User: What surface does this antibody Fv cover on its target, the Tox-ART-HYD1 domain-containing protein of Mizuhopecten yessoensis?

Target: MAGEQTQTLYHHTTKEGANGILKSGHIKESTDMKIGAVYGPGVYMTSYGPEKSQEEIALNNYGNQKGIAIKILQAGKTDAIIAIDIPISQVDKVNSIRDIYIANGNVTLRDKKYSLYVRDVCGNAIIRLQCNSHLSSRSSNDVL

Starting antibody: VH: EVQLVESGGGLIQPGGSLRLSCAASGLTLSDYNISWVRQAPGKGLEWVSVLLLDGFEEYAGSVKGRFTISRDNSKNTLYLQMNSLRAEDTAVYYCARGGNRVGFDVWGQGTTVTVSS VL: DIQMTQSPSSLSASVGDRVTITCRASQSSSYGVNWYQQKPGKAPKLLIYAADKLESGVPSRFSGSGSGTDFTLTISSLQPEDFATYYCQQYRTVNKQTFGPGTKVDIK

This is the structural model for those sequences.
Amino acid sequence: MAGEQTQTLYHHTTKEGANGILKSGHIKESTDMKIGAVYGPGVYMTSYGPEKSQEEIALNNYGNQKGIAIKILQAGKTDAIIAIDIPISQVDKVNSIRDIYIANGNVTLRDKKYSLYVRDVCGNAIIRLQCNSHLSSRSSNDVL
Amino acid sequence: EVQLVESGGGLIQPGGSLRLSCAASGLTLSDYNISWVRQAPGKGLEWVSVLLLDGFEEYAGSVKGRFTISRDNSKNTLYLQMNSLRAEDTAVYYCARGGNRVGFDVWGQGTTVTVSS
Amino acid sequence: DIQMTQSPSSLSASVGDRVTITCRASQSSSYGVNWYQQKPGKAPKLLIYAADKLESGVPSRFSGSGSGTDFTLTISSLQPEDFATYYCQQYRTVNKQTFGPGTKVDIK
Repeated sequence: MAGEQTQTLYHHTTKEGANGILKSGHIKESTDMKIGAVYGPGVYMTSYGPEKSQEEIALNNYGNQKGIAIKILQAGKTDAIIAIDIPISQVDKVNSIRDIYIANGNVTLRDKKYSLYVRDVCGNAIIRLQCNSHLSSRSSNDVL
Repeated sequence: EVQLVESGGGLIQPGGSLRLSCAASGLTLSDYNISWVRQAPGKGLEWVSVLLLDGFEEYAGSVKGRFTISRDNSKNTLYLQMNSLRAEDTAVYYCARGGNRVGFDVWGQGTTVTVSS
Repeated sequence: DIQMTQSPSSLSASVGDRVTITCRASQSSSYGVNWYQQKPGKAPKLLIYAADKLESGVPSRFSGSGSGTDFTLTISSLQPEDFATYYCQQYRTVNKQTFGPGTKVDIK
């Protein structure tokens, strides 16, 4: 049951990062512990979605030390959101105070339901794409 | 030369407290996730706690609420405050760098904690 | 929680022997397992990380293999300094790291 259950988690990134993810079909894991992979390797995600402000997401994802949230906002690292329905068994929550999940290894999009949101100049998240799974949620007979 | 040196172990009665130290040289502790790993006599290794790069603390369930990990950056030293000690906390305690796909690549020599009634 | 087993729990071998130690995890991880060597009274030493990658300074007679939940450490030609206890460890995330119970390699 738990291995078949999914939850919606969100990967926040730049517009360029989101385009790269869509082109490659996967979210590449972060591996450099000094740059973004504070909790070790994996794909960093959160349950904080498009309903949260970019500042809330930056503070949640990167903390509040010495203007890091401002640098993250200025770098555009909250400008795009990949929403993914991901199996609960594929992710671990790694911080009980901040909402941080890590997927083990790379996260492929093809077998998952996902959506893309892009922030406008006012910070509102606008949905740009919504895709259903190509494989895992349906049998080949259901495709016809 | 990268070194981690633990100290502060000793003999203590159940319910007592000890603070372990891990002094680092050749590395800056705030650049790494640093863990405490323990080994009971004749037993295997058990991860105990990690201080994350962002300053948050994580603990094994067996010690949560009793142990507190911390760091003093000015002394480049990691600490483990152990309260409400139990006989099953008897072990050699190591500090170790890592906890990612590289594993624990730097270890101290360990300090021995004995909790006996 | 992740459970780890190792087999055998102990073995006796002679210098020059090929030694194989296995490790099984209750859950898979994309990062494989790490292997450590520990001599009596000493701290563990990292040998292999990510299932099959040799740590710097570790002799090439050590090798690792496996994927998913099943992993193997091999010592191709046992040397006198290799008599020790060997631990596997699965890394899933920074606060979910589990060591195996160990395999003791003794002189025959």

Advisor: It covers mostly loops, with target M33, V38, Y39 and P41 offering packing surfaces and E29, D92, R98 and N104 offering polar partners. Numbering is sequential along each chain, not an antibody scheme. All structures and effects on binding here are computed, not measured.

User: What does heavy-chain N100Y+R101Y with light-chain T93I do?

Advisor: Predicted binding is far weaker than at the start. Originally, heavy-chain N100 rests against target M33, heavy-chain R101 has no stable partner, and light-chain T93 meets target D92 and V94. The mutant cannot be placed reliably, so its contacts offer no explanation.

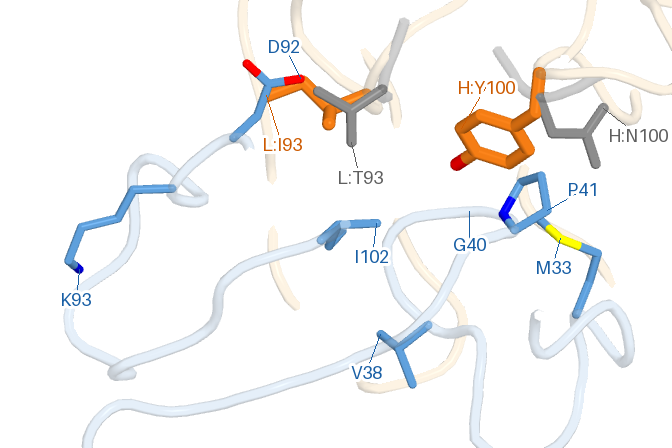
Light-chain T93I and heavy-chain N100Y near target M33 and D92, with old side chains gray, new ones orange and target residues blue. Only one of the repeated predictions is pictured each time, with dashes for its possible hydrogen bonds; the text follows the consensus of the predictions, so the two can differ.

User: And heavy-chain R101Y with light-chain Y91S?

Advisor: This pair is expected to enhance affinity and becomes the working design. Heavy-chain Y101 packs against target T31 and P41, while light-chain S91 gives up the old tyrosine's contact with P41. One ring may be taking over from another on the proline, though neither mutation is tested alone.

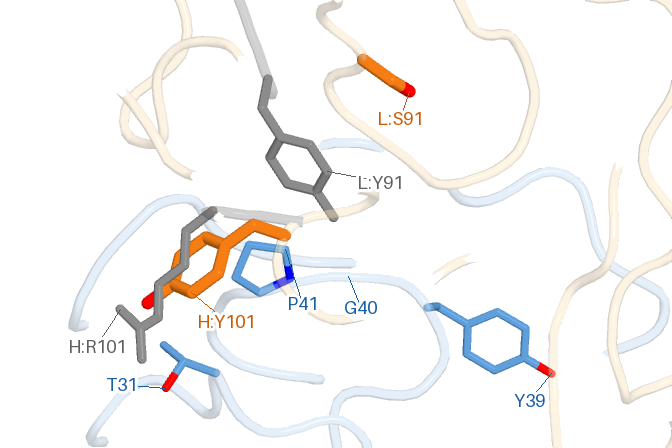
Heavy-chain R101Y and light-chain Y91S near target T31 and P41.

User: What about heavy-chain E57T+N100F with light-chain T93F?

Advisor: Predicted binding is much weaker than the working design's, with no dependable pose. Beforehand, heavy-chain E57 has no lasting contact, light-chain T93 touches target D92, and heavy-chain N100 hydrogen-bonds to the target M33 backbone. A phenylalanine side chain cannot make that bond, which may contribute.

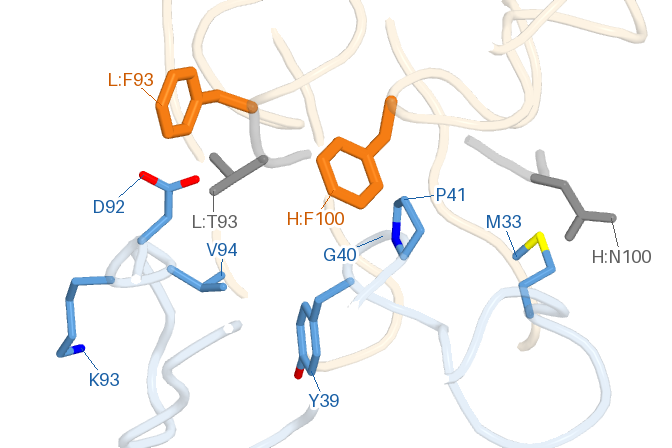
Heavy-chain N100F and light-chain T93F, overlaid on the earlier pose near target M33 and D92.

User: How does heavy-chain D54S with light-chain V94R fare?

Advisor: It is expected to reduce affinity sharply. In the working design, heavy-chain D54 hydrogen-bonds to target Y39, S96 and the I97 backbone, and light-chain V94 lies against target Y39. Serine may fall short of those partners, and arginine may crowd the ring, but the mutant's placement is uncertain.

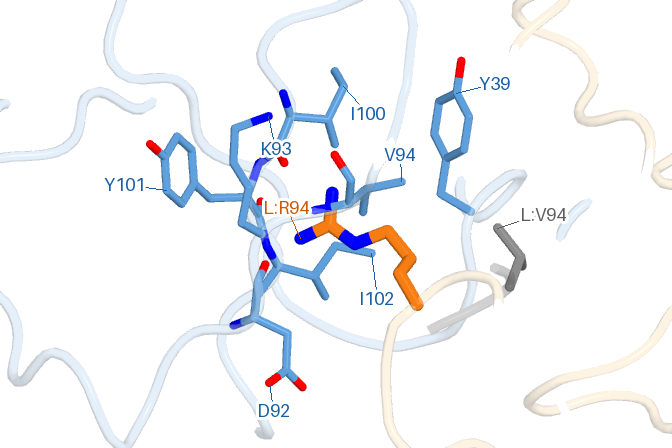
Light-chain V94R, overlaid on the earlier pose near target Y39 and I102.

User: And heavy-chain D54V+G55I+G98T?

Advisor: Predicted binding is far weaker, and no clear pose emerges. Valine removes the hydrogen-bonding carboxylate of heavy-chain D54. Heavy-chain G55 and G98 only graze target I97 and M33, respectively, so enlarging them might strain their loops, but the effects cannot be separated.

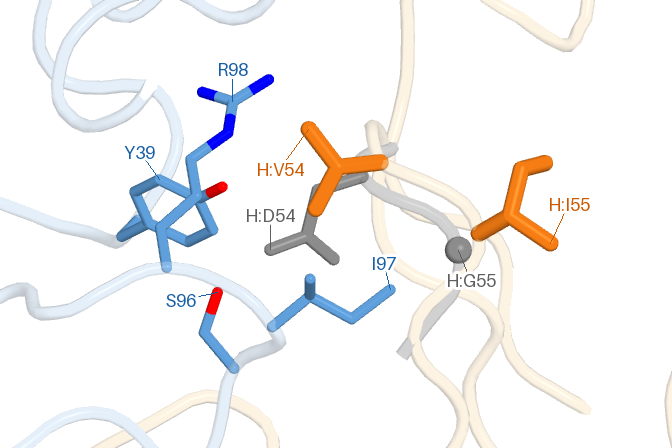
Heavy-chain D54V+G55I, overlaid on the earlier pose near target Y39, S96 and I97.

User: What happens with heavy-chain G98V+G99N and light-chain T93F?

Advisor: Predicted binding is stronger, making this the working design. Heavy-chain V98 now packs against target M33, which heavy-chain N99, like the glycine before it, only brushes. Light-chain F93 keeps the contact with target D92 and adds Y39 and I102. The pose shifts, and heavy-chain E58 replaces heavy-chain D54 in hydrogen-bonding to target Y39. Fuller hydrophobic packing plausibly helps, although light-chain T93F also appears in an earlier losing mutant, so context matters.

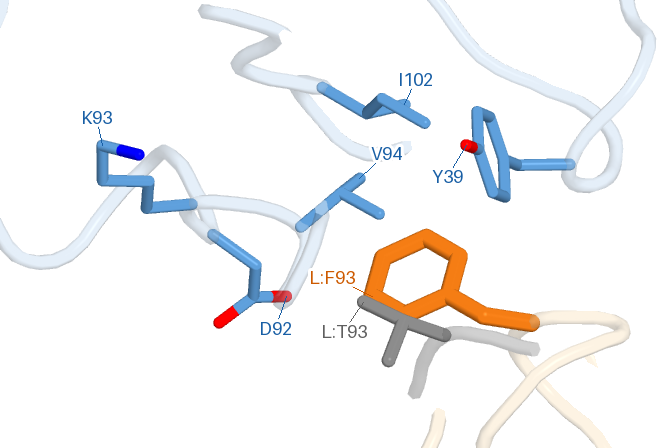
Light-chain T93F near target Y39, D92 and I102.

User: What about heavy-chain D54E with light-chain S30Q?

Advisor: Predicted binding is essentially unchanged, so the working design stays. Heavy-chain E54 preserves the salt bridge to target R98 and the packing on V38, and also reaches Y62. Light-chain Q30 still touches target N104 but loses serine's hydrogen bond. Keeping the negative charge may explain why this replacement of the aspartate is tolerated.

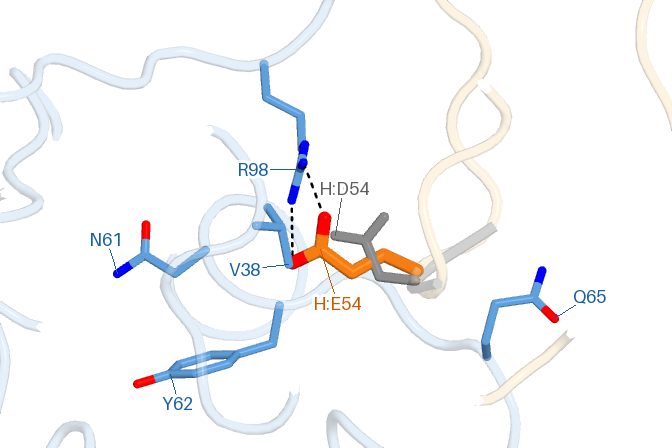
Heavy-chain D54E near target V38, Y62 and R98.

User: And heavy-chain N33F+E58D+V102G?

Advisor: These are expected to reduce affinity greatly, and the pose is unresolved. Before mutation, heavy-chain N33 hydrogen-bonds to the target V38 backbone, heavy-chain E58 bonds to target Y39, and heavy-chain V102 skims target M33, Y39 and G40. Losing the amide, shortening the acid or loosening the loop could each matter.

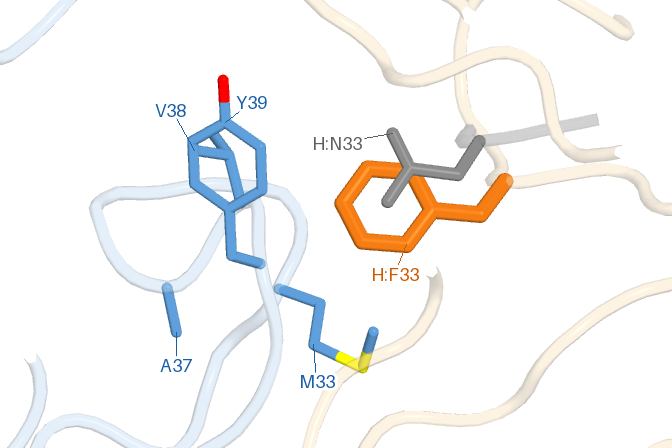
Heavy-chain N33F near target M33, V38 and Y39.

User: What does light-chain S30R+Y31Q do?

Advisor: Predicted binding is much weaker. Light-chain R30 leaves target N104 for a salt bridge with D92 and a bond to the S89 backbone. Light-chain Y31 packs on target P41 and N104 and hydrogen-bonds to E29 and the G105 backbone, whereas glutamine holds none of these. The new salt bridge apparently cannot compensate.

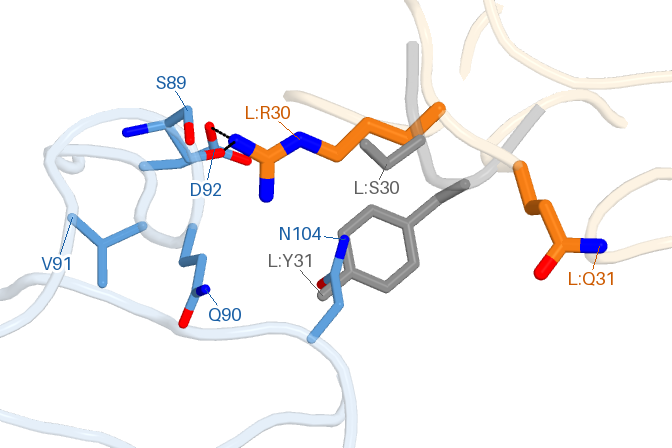
Light-chain S30R+Y31Q near target S89, D92 and N104, with the old binder overlaid on the new pose.

User: How about heavy-chain N33H+N100L with light-chain Y31I?

Advisor: A large drop in affinity is predicted. The pose shifts, though heavy-chain H33 keeps the bond to the target V38 backbone. Heavy-chain L100 trades asparagine's bond to the target M33 backbone for packing on M33 and Y39, and light-chain I31 loses the tyrosine's contacts. Aliphatic side chains seem poor substitutes for these hydrogen-bonding ones.

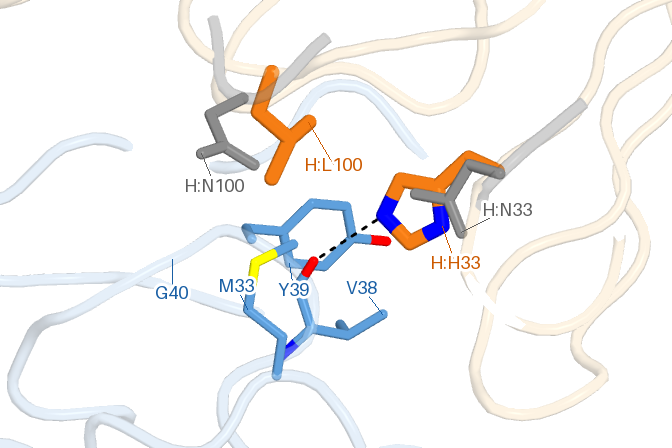
Heavy-chain N33H+N100L near target M33, V38 and Y39, with the old binder overlaid on the new pose.

User: And heavy-chain N33K+L52R with light-chain Y31L?

Advisor: Predicted binding is far weaker, in a different pose. Heavy-chain K33 abandons target V38 for a salt bridge with D92, and heavy-chain R52 leaves target Y39 for the I88 and V91 backbones. Light-chain L31 retains only target P41. The added positive charges may suit the original uncharged patch poorly.

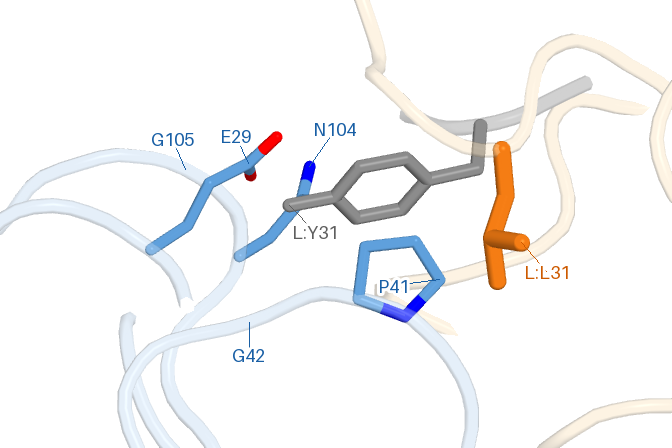
Light-chain Y31L near target E29, P41 and N104.

User: What comes of light-chain S30Y+F93L?

Advisor: It is expected to enhance affinity and becomes the working design. Light-chain Y30 exchanges serine's hydrogen bond to target N104 for packing across N104 and G105. Light-chain L93 sits against target V94 instead of Y39, D92 and I102, and light-chain R92 gains a salt bridge to target D92. The loops may fit more snugly, though either mutation could be responsible.

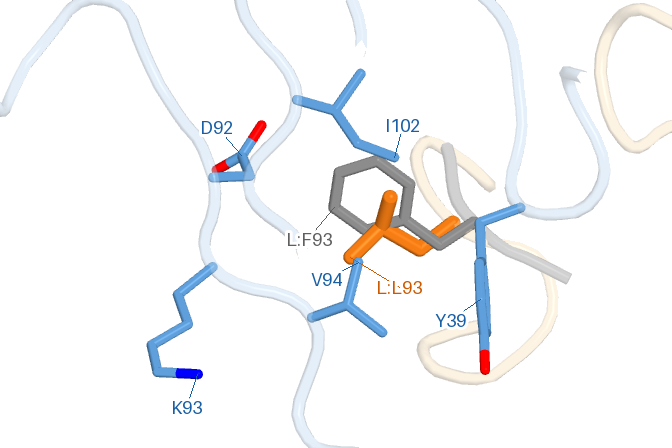
Light-chain F93L near target Y39, D92 and V94.

User: What about heavy-chain L52D+E58F?

Advisor: Predicted binding is much weaker, without a trustworthy pose. Both original residues pack against target Y39, and heavy-chain E58 also hydrogen-bonds to target Y39 and S96. Putting charge at the hydrophobic contact while removing it from the polar one probably mismatches this surface.

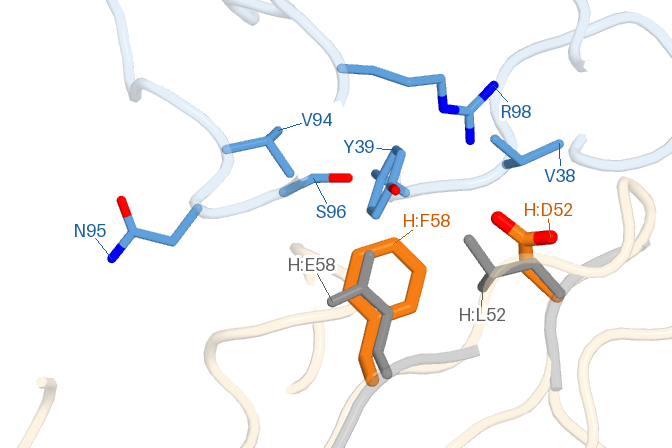
Heavy-chain L52D+E58F, overlaid on the earlier pose near target Y39 and S96.

User: And light-chain Y30W+Y31F?

Advisor: This mutant is expected to reduce affinity steeply. Light-chain W30 keeps target N104 but loses G105. Light-chain F31 keeps target P41 but loses N104 and the hydrogen bonds to E29 and G105. That suggests the hydroxyl of light-chain Y31 matters, though the bulkier tryptophan may share the blame.

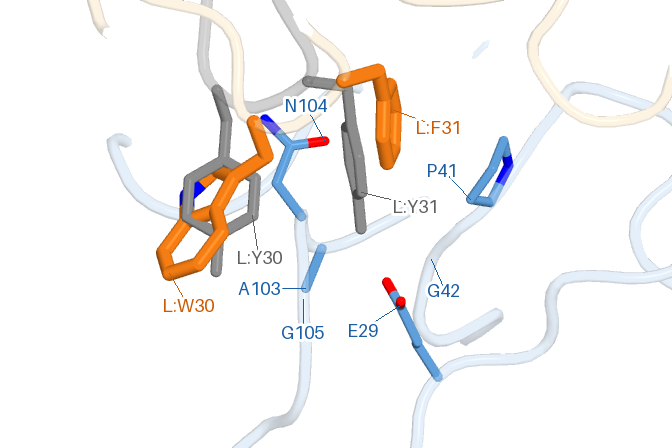
Light-chain Y30W+Y31F near target E29, P41, N104 and G105.

User: Which design comes out best overall?

Advisor: The working design carrying heavy-chain G98V+G99N+R101Y and light-chain S30Y+Y91S+T93L. Its predicted binding is far stronger than at the start, and its interface is modelled with confidence.

Final antibody: VH: EVQLVESGGGLIQPGGSLRLSCAASGLTLSDYNISWVRQAPGKGLEWVSVLLLDGFEEYAGSVKGRFTISRDNSKNTLYLQMNSLRAEDTAVYYCARVNNYVGFDVWGQGTTVTVSS VL: DIQMTQSPSSLSASVGDRVTITCRASQSSYYGVNWYQQKPGKAPKLLIYAADKLESGVPSRFSGSGSGTDFTLTISSLQPEDFATYYCQQSRLVNKQTFGPGTKVDIK

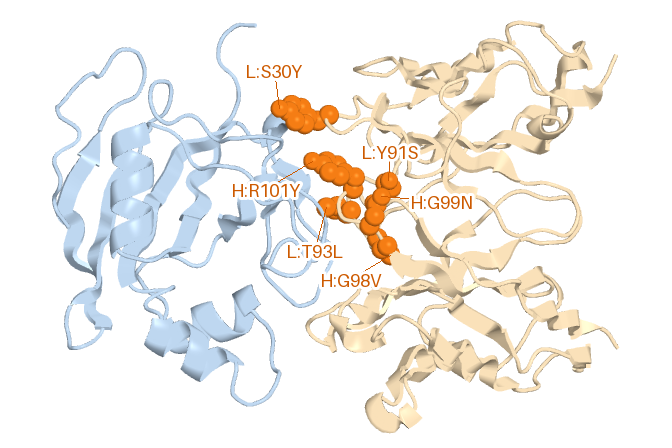
The final complex, with the target pale blue, the binder pale orange and side chains that differ from the start as orange spheres.

User: What does this target want from a binder?

Advisor: The predictions favor hydrophobic packing framed by specific polar contacts, though each preference is inferred from combined mutations. For packing, they favor heavy-chain L53 and V98 on target M33, heavy-chain L52 and light-chain V94 on target Y39, and heavy-chain Y101 on target P41. Light-chain Y30 covers target N104, and light-chain L93 meets target V94.

For polar contacts, they favor light-chain Y31 with both ring and hydroxyl, and asparagines at heavy-chain 33 and 100 to bond with the target backbone. They also favor an acid at heavy-chain 54 facing target R98, heavy-chain E58 facing target Y39 and S96, and light-chain R92 facing target D92. They disfavor swapping the hydrogen bonds of light-chain 31 or heavy-chain 33, 54, 58 and 100 for hydrophobic bulk, and putting charge on the aliphatic residues that pack against target Y39.